Designing a minibinder against an Aspergillus lipid transfer protein

The target is the phosphatidylglycerol/phosphatidylinositol transfer protein of Aspergillus. Its site is a stretch of strands with neighbouring loops and short helices, offering a mix of hydrophobic, basic and acidic side chains. The binder has 73 residues in two helices.

Target sequence: MYSSFLFFTLFALSIALQFPITPPYFHVSNSWSYTDCGTPDDVLQIERISLNPDPPSAGKPCEVKITGTVNDIIEEGAYADVAVKLGRIKILKKTFDVCEAFRDYNTTIQCPVKPGSYEVTHTVHLPREIPLARYNIDAMGFTVNEDDMLCLKFVADFRFPPK

Starting binder: DRRVVEAFEFFYNQYLDNMKQKRKILERRVRYYEKAGDRAKVRQLYRDYRAEDREAYRDMIRNFRLAARALLA

In silico complex, binder last:
């Protein structure tokens, strides 16, 4: 079976891994949205997340571009907890090694990540079969010493896909 | 029922993959605190990992049972 769950984890992970600049107001499409549940003290401040295409299409690649600001060093041992929920069921609950993800995706950003402004682009491949549902996705990131790094909440609504 | 077996495999493999990642992160964090000489924190990290493993297993079983109930209804 395809990793239909890699879509949501990679999507949330891509978002978790790409920061710094004080975020302006973020784009929201009709099929997905996110909110920042973090504080100004978070190590990673998301400025913008954009998708191309927007909305994304099942079974097709989707380019994710993320801009943001890193306020403190991100070192080996940083991690992100991602939960994808459908109703009451957590259909995915996964912890990601942030630095390993940077290596695995061969991003231009690599650990140790120094404070500064970053823009990263990553292409995710959506599974062809995405159950028609409204998904809630929570992503929380932490540094190696458990300082708060990131908090994002996503809604992805596939109940009414575009033609 | 094949769909029930597939549901179990899905949740169980997700649990295994997740605990593998948590173990990798645990090892990096242990090295960090070992370099700092904080043995108490290292012991705490291992205790927390074992507790997380038990909780993750229970959550996997709960999610499987919910999905199986929906498939069999």
């Amino acid at each position: 079976m395809y990793s239909s769950f890699l879509f949501f984890t990679l999507f949330a992970l891509s978002i978790a891994l790409q920061f710094p600049i004080t975020p302006p107001y973020f784009h929201v499409s009709n099929s997905w949205s996110y909110t920042d549940c973090g504080t100004p003290d978070d190590v990673l401040q998301i400025e913008r997340i954009s998708l191309n295409p927007d909305p994304p299409s099942a079974g097709k690649p989707c380019e994710v571009k993320i801009t943001g600001t890193v306020n403190d060093i991100i070192e080996e041992g940083a991690y992100a907890d991602v939960a994808v929920k459908l109703g009451r069921i957590k259909i995915l609950k996964k912890t990601f090694d942030v630095c390993e993800a940077f290596r695995d995706y061969n991003t231009t950003i690599q650990c140790p990540v120094k404070p500064g402004s970053y823009e990263v682009t990553h292409t995710v491949h959506l599974p062809r079969e995405i159950p028609l549902a409204r998904y809630n996705i929570d992503a929380m990131g932490f540094t190696v010493n458990e300082d708060d790094m990131l908090c994002l909440k996503f809604v992805a609504d596939f109940r009414f896909p575009p033609k | 029922d094949r769909r029930v077996v597939e549901a179990f495999e899905f949740f169980y493999n997700q649990y295994l993959d997740n605990m593998k990642q948590k173990r990798k992160i645990l090892e990096r964090r242990v090295r960090y605190y070992e370099k700092a000489g904080d043995r108490a924190k290292v012991r705490q990290l291992y205790r927390d990992y074992r507790a997380e493993d038990r909780e993750a297993y229970r959550d996997m079983i709960r999610n499987f049972r919910l999905a199986a109930r929906a498939l069999l209804a």

All structures and outcomes here come from computation, and none from experiment. Each trial edits the reference, the best binder so far, which changes only when a variant improves on it.

In trial 1, the binder bearing Arg29Val is predicted to stick to the target worse than the reference. Arg29, on the first helix, lies against the target's Val144 and Glu146, hydrogen bonding to the backbone of the former and forming a salt bridge with the latter. Valine has neither the reach nor the charge for this, and the variant cannot be placed reliably.

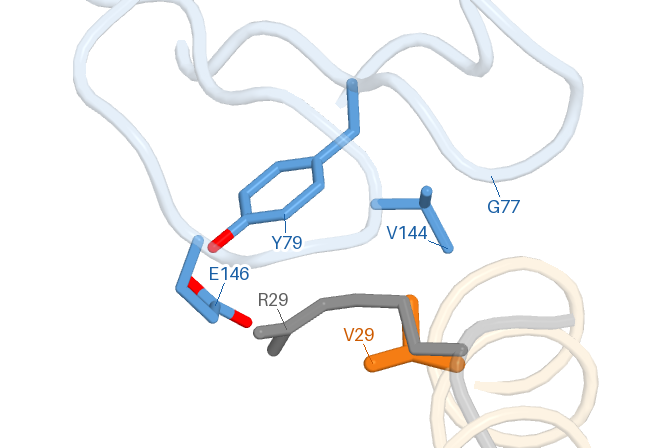
Arg29Val near target Val144 and Glu146, with the old side chain gray, the new one orange and target residues blue. Each close-up shows one of several predicted models, with close polar atoms joined by dashes; a bond that most other predictions lack is treated as absent in the text.

In trial 2, the predicted effect of Gln21Met with Lys41Ala is about neutral. Both original residues only graze the target. The binder now sits differently, with Met21 against target Asp81, Asp138, Ala139 and Met140, and Ala41 making no lasting contact. Neither edit is kept.

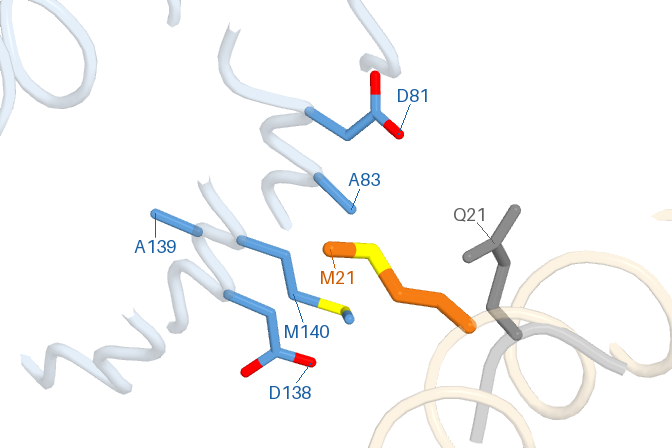
Gln21Met near target Asp81, Ala139 and Met140, with the old binder overlaid on the new pose.

Bearing Phe10Glu and Leu66Met, the binder of trial 3 is expected to bind less strongly. Phe10 rests on the target's Phe5 and Ile91, and Leu66, on the second helix, on its Ile89. No dependable pose emerges. A carboxylate may suit this greasy surface poorly, but the two edits cannot be separated.

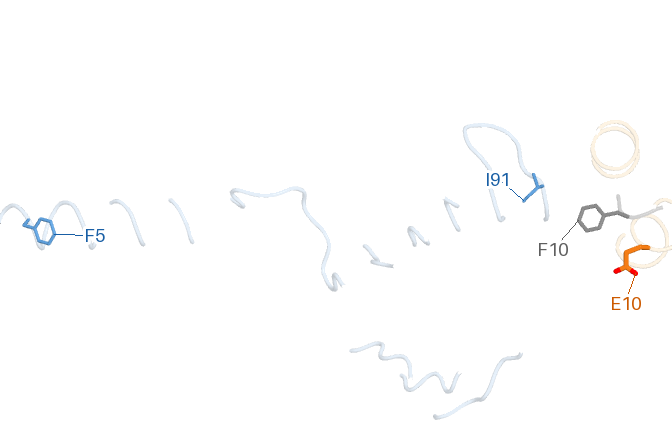
Phe10Glu near target Phe5 and Ile91.

As a result of Arg29Ser, in trial 4, predicted affinity decreases. Serine is polar but too short to replace arginine at the target's Val144 and Glu146, and the pose is again uncertain. Polarity alone appears insufficient here.

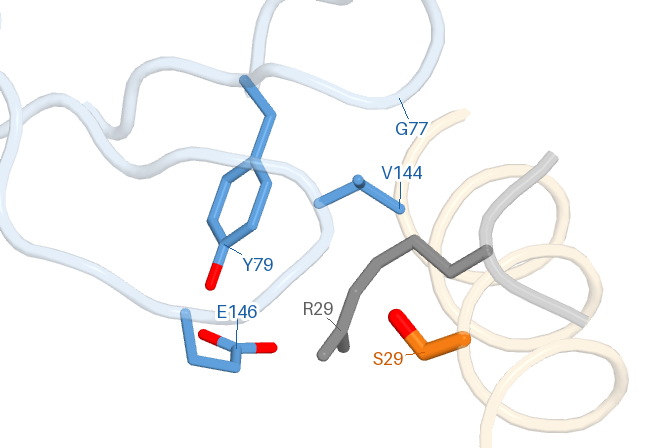
Arg29Ser near target Tyr79, Val144 and Glu146.

The Tyr32His variant of trial 5 is a stronger predicted binder than the reference. Tyr32, late in the first helix, leans on target Val144 and Asn145. The smaller histidine ring keeps the Val144 contact and hydrogen bonds to Asn145, which plausibly explains the gain. The binder's Asn63 also settles against target Lys90. This variant becomes the reference.

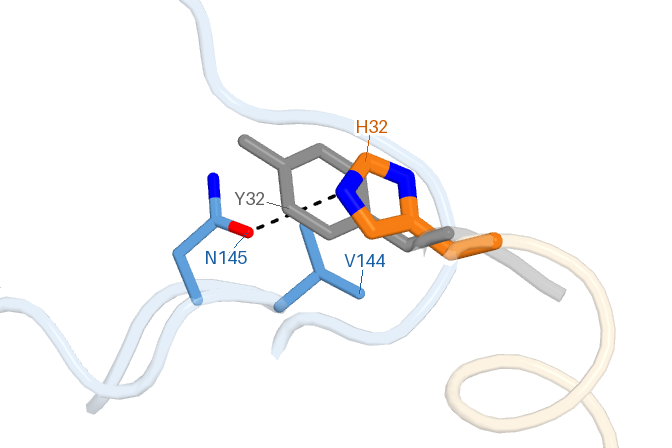
Tyr32His near target Val144 and Asn145.

In trial 6, the binder bearing Asp59Asn is predicted to hold the target less well. Asp59, on the second helix, pairs with target Lys90 in this reference and with Lys93 in the starting design. Asparagine has a similar shape but no charge, and the pose becomes unreliable, suggesting that the charge matters.

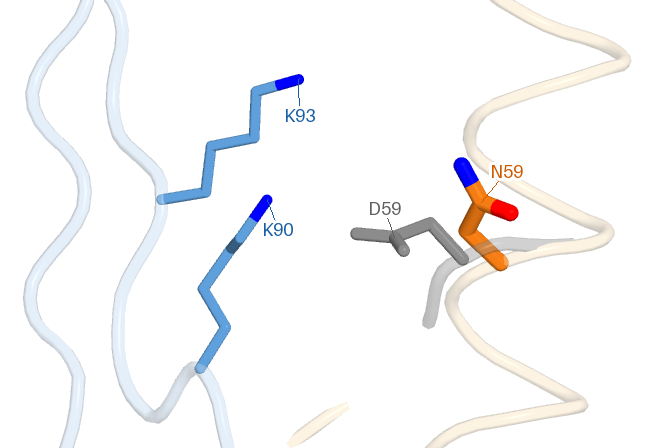
Asp59Asn near target Lys90 and Lys93.

In trial 7, the computed effect of His32Met on binding is strongly negative. Methionine could cover target Val144 but is a poor substitute for histidine's hydrogen bond to Asn145, and no clear pose results. Since tyrosine is workable too, the position seems to prefer a ring with a polar group.

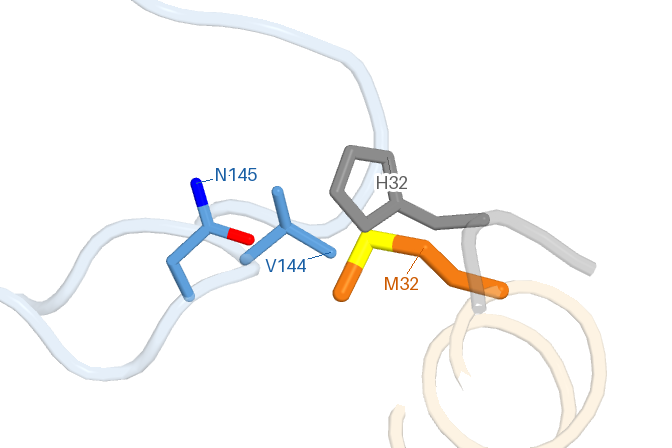
His32Met near target Val144 and Asn145.

Bearing Arg3Asn and Arg29Gln, the binder of trial 8 is predicted to bind much less strongly. Arg3 has no stable contact, whereas Arg29 touches target Tyr79 as well as Val144 and Glu146. The variant has no trustworthy pose. Given the earlier edits at position 29, losing that salt bridge is the likelier cause, though Arg3Asn may contribute.

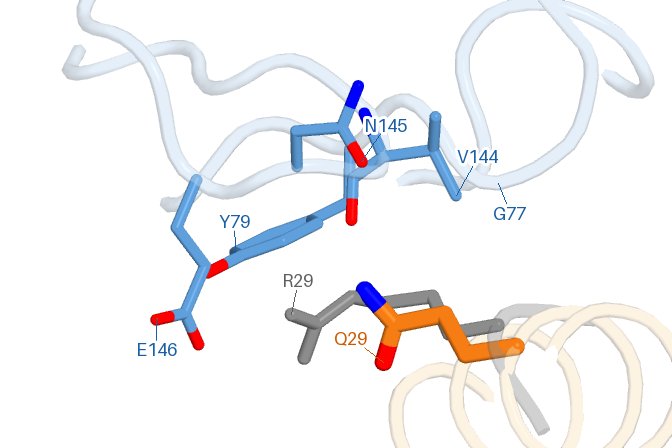
Arg29Gln near target Tyr79, Val144 and Glu146, with the variant overlaid on the earlier pose.

As a result of Gln14Leu, in trial 9, modelled affinity decreases. Gln14, on the first helix, lies on target Leu92 and hydrogen bonds to the backbone of Ile91 and Lys93. Leucine has no amide with which to satisfy that strand, which probably explains why the variant is not placed with confidence.

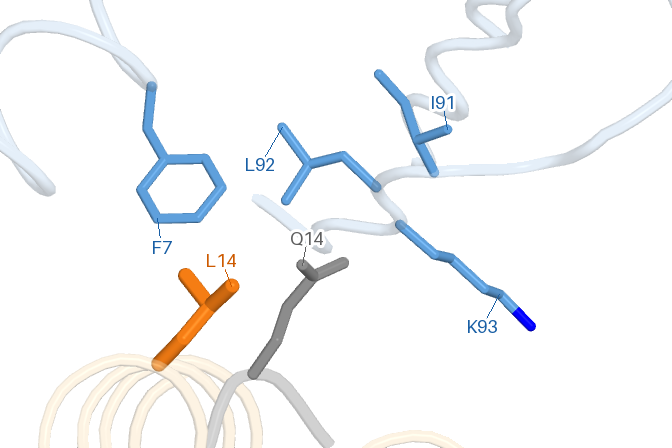
Gln14Leu near target Ile91, Leu92 and Lys93.

The Phe10Lys and Ala67Gly variant of trial 10 is predicted to be about as effective a binder as the reference. Phe10 touches target Ile91, while Lys10 finds no regular partner, and position 67 only brushes target Ile89 before and after. The phenyl ring thus seems dispensable here, so its loss alone is unlikely to explain trial 3. Neither edit is kept.

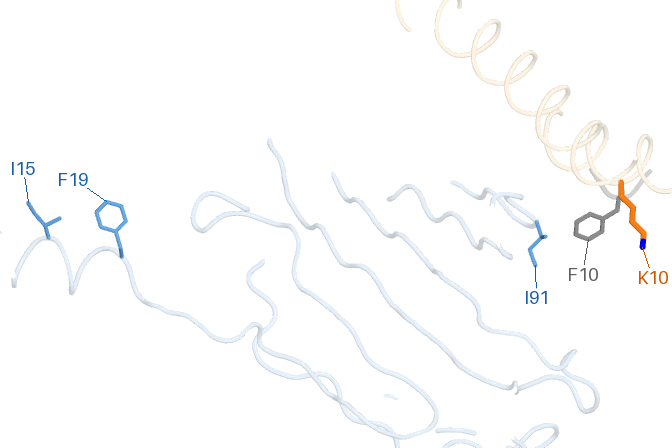
Phe10Lys near target Ile15, Phe19 and Ile91.

In trial 11, the binder bearing Gln21Asp and Asn63Arg is predicted to stick better than the reference. Asp21 turns a marginal position into a salt bridge with target Lys94. Arg63, like asparagine, lies against target Lys90 and hydrogen bonds to its backbone. Meanwhile the binder's Lys22 loses its bonds to target Asp81 and Thr95, and its Lys24 loses target Glu100. The new salt bridge may help, but the credit belongs to the pair, and both edits enter the reference.

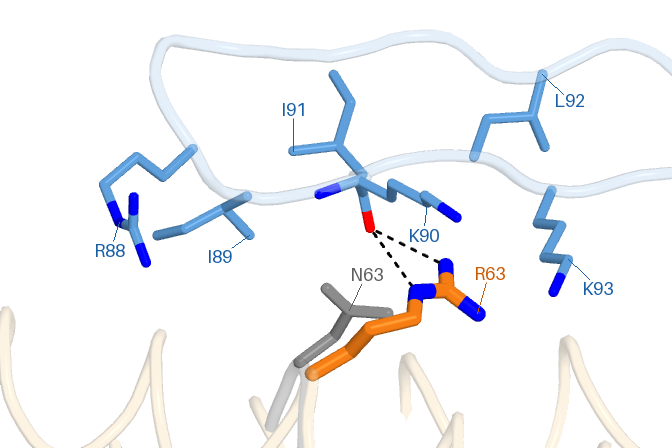
Asn63Arg near target Ile89, Lys90 and Ile91.

In trial 12, the predicted effect of Ile25Val is negative. Both side chains sit against target Tyr79 and Asp97, and the binder's Lys22 and Lys24 even regain their lost bonds. The contacts do not explain the decline; perhaps valine, one carbon smaller, fills the space less snugly.

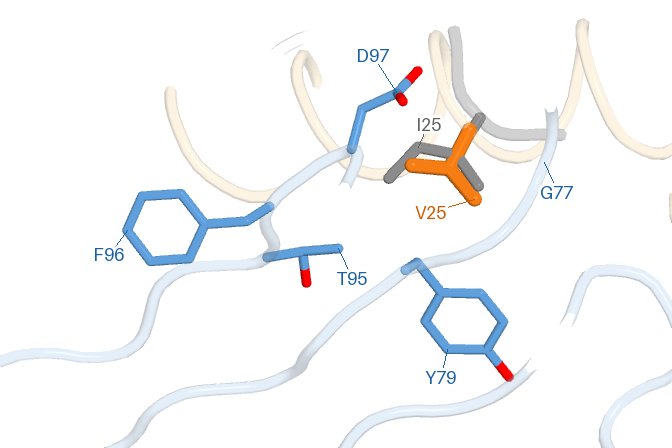
Ile25Val near target Tyr79 and Asp97.

Bearing Leu66Glu, the binder of trial 13 is expected to bind less strongly. Leu66 lies on target Arg88 and Ile89. Glutamate forms a salt bridge with Arg88 and still touches Ile89, but an exposed ion pair apparently does not repay the loss of leucine's hydrophobic cover.

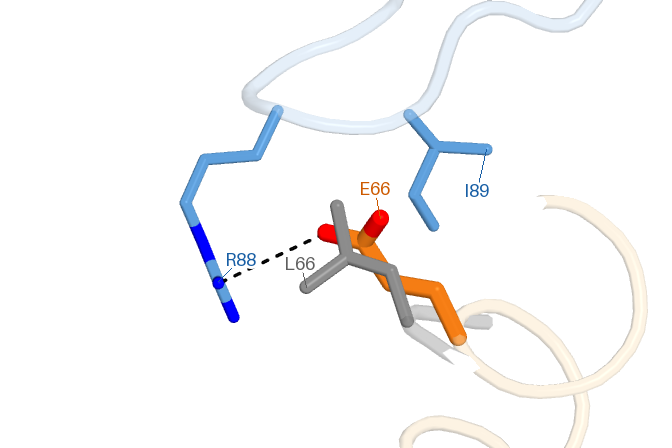
Leu66Glu near target Arg88 and Ile89.

As a result of Arg28Lys, in trial 14, predicted affinity increases greatly. Arg28, on the first helix, lies over target Gly77 and pairs with Glu76 and Asp97, close to the like-charged Arg103. Lysine keeps all of this and adds Glu100, perhaps because its compact charged tip fits better among the carboxylates. The binder's Phe10, Phe11 and Ala67 also come to rest on target Phe19. The edit joins the reference.

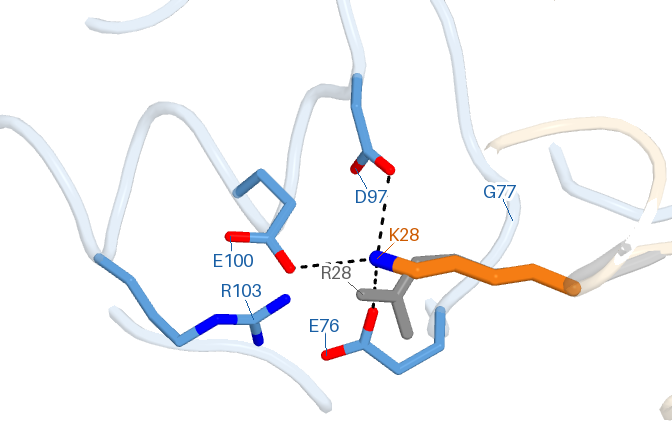
Arg28Lys near target Glu76, Asp97, Glu100 and Arg103, with the old binder overlaid on the new pose.

The Ile25Val and Leu66Glu variant of trial 15 is a far weaker predicted binder. Val25 still meets target Tyr79 and Asp97, but Glu66 now hardly reaches Arg88 and Ile89. A regained hydrogen bond from the binder's Lys22 to target Thr95 does not compensate. Each edit was unfavorable alone, and their costs seem to accumulate.

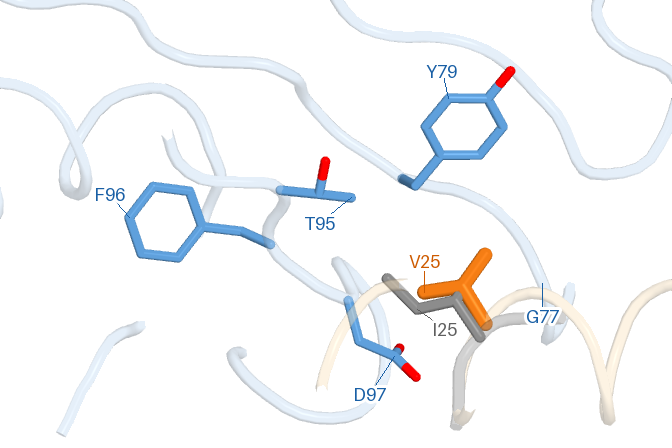
Ile25Val near target Tyr79, Thr95 and Asp97.

In trial 16, the binder bearing Ile25Val and Lys28Asp is predicted to stick far worse. No credible pose is found. Aspartate would face the target's Glu76, Asp97 and Glu100, so repulsion probably replaces lysine's salt bridges, adding to the cost of valine.

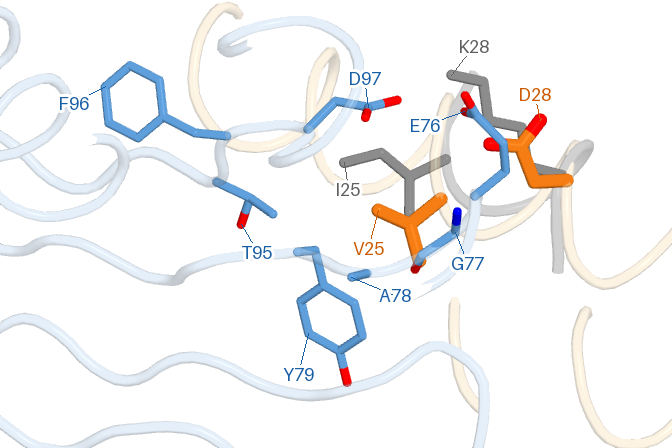
Lys28Asp and Ile25Val near target Glu76, Tyr79 and Asp97, with the variant overlaid on the earlier pose.

In trial 17, the computed effect of Arg63Asp on binding is negative. Aspartate keeps the contact and backbone hydrogen bond with target Lys90 and also touches Ile89. Elsewhere, despite some new contacts, the binder's Phe10 and Phe11 leave target Phe19, and Phe11 trades Ile91 for Ile89. The cost may lie in this rearranged packing, since the local contacts do not explain it.

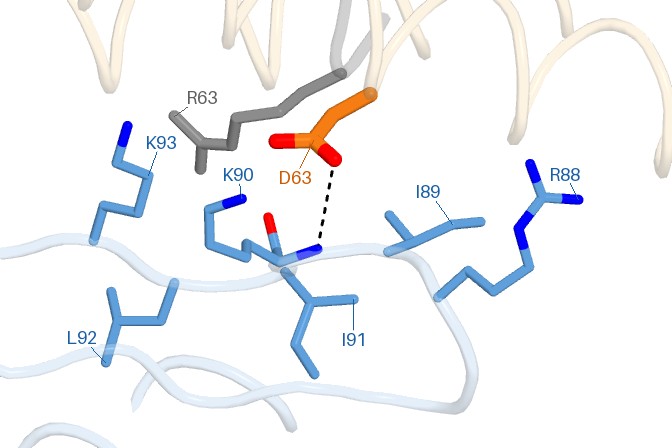
Arg63Asp near target Ile89, Lys90 and Ile91.

The best design is that of trial 14, carrying Gln21Asp, Arg28Lys, Tyr32His and Asn63Arg. It has a confidently modelled interface and is predicted to bind far better than the start.

Final binder: DRRVVEAFEFFYNQYLDNMKDKRKILEKRVRHYEKAGDRAKVRQLYRDYRAEDREAYRDMIRRFRLAARALLA

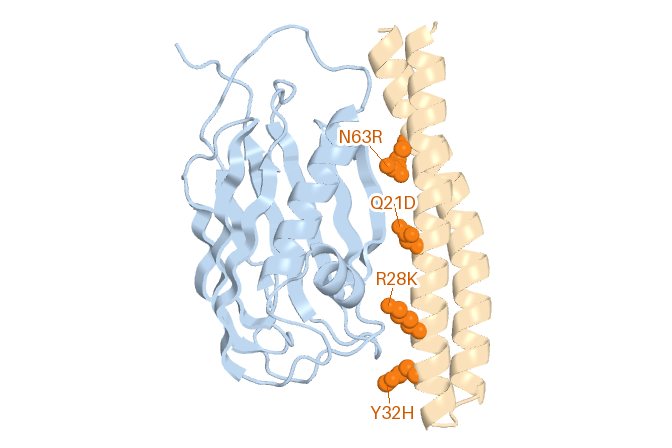
The final complex, with the target pale blue, the binder pale orange and the side chains changed from the start as orange spheres.

The predictions favor a binder that matches this target patch by patch. Around the target's acidic residues and Val144 loop, they favor Lys28 among Glu76, Asp97 and Glu100, Arg29 reaching Val144 and Glu146, and a small polar ring, His32, beside Asn145. Along its lysine-bearing strand, they favor the amide of Gln14 for the backbone, the negative charge of Asp59, and Asp21 together with Arg63. Hydrophobic cover comes from Ile25 on target Tyr79 and Leu66 on target Ile89, while binder position 10 appears more tolerant.

On the binder, the predictions argue against short or neutral residues at 29, methionine at 32, leucine at 14, valine at 25, a neutral amide at 59, and acids at 63, 66 and probably 28. An added salt bridge is not reliably a gain when it costs hydrophobic packing.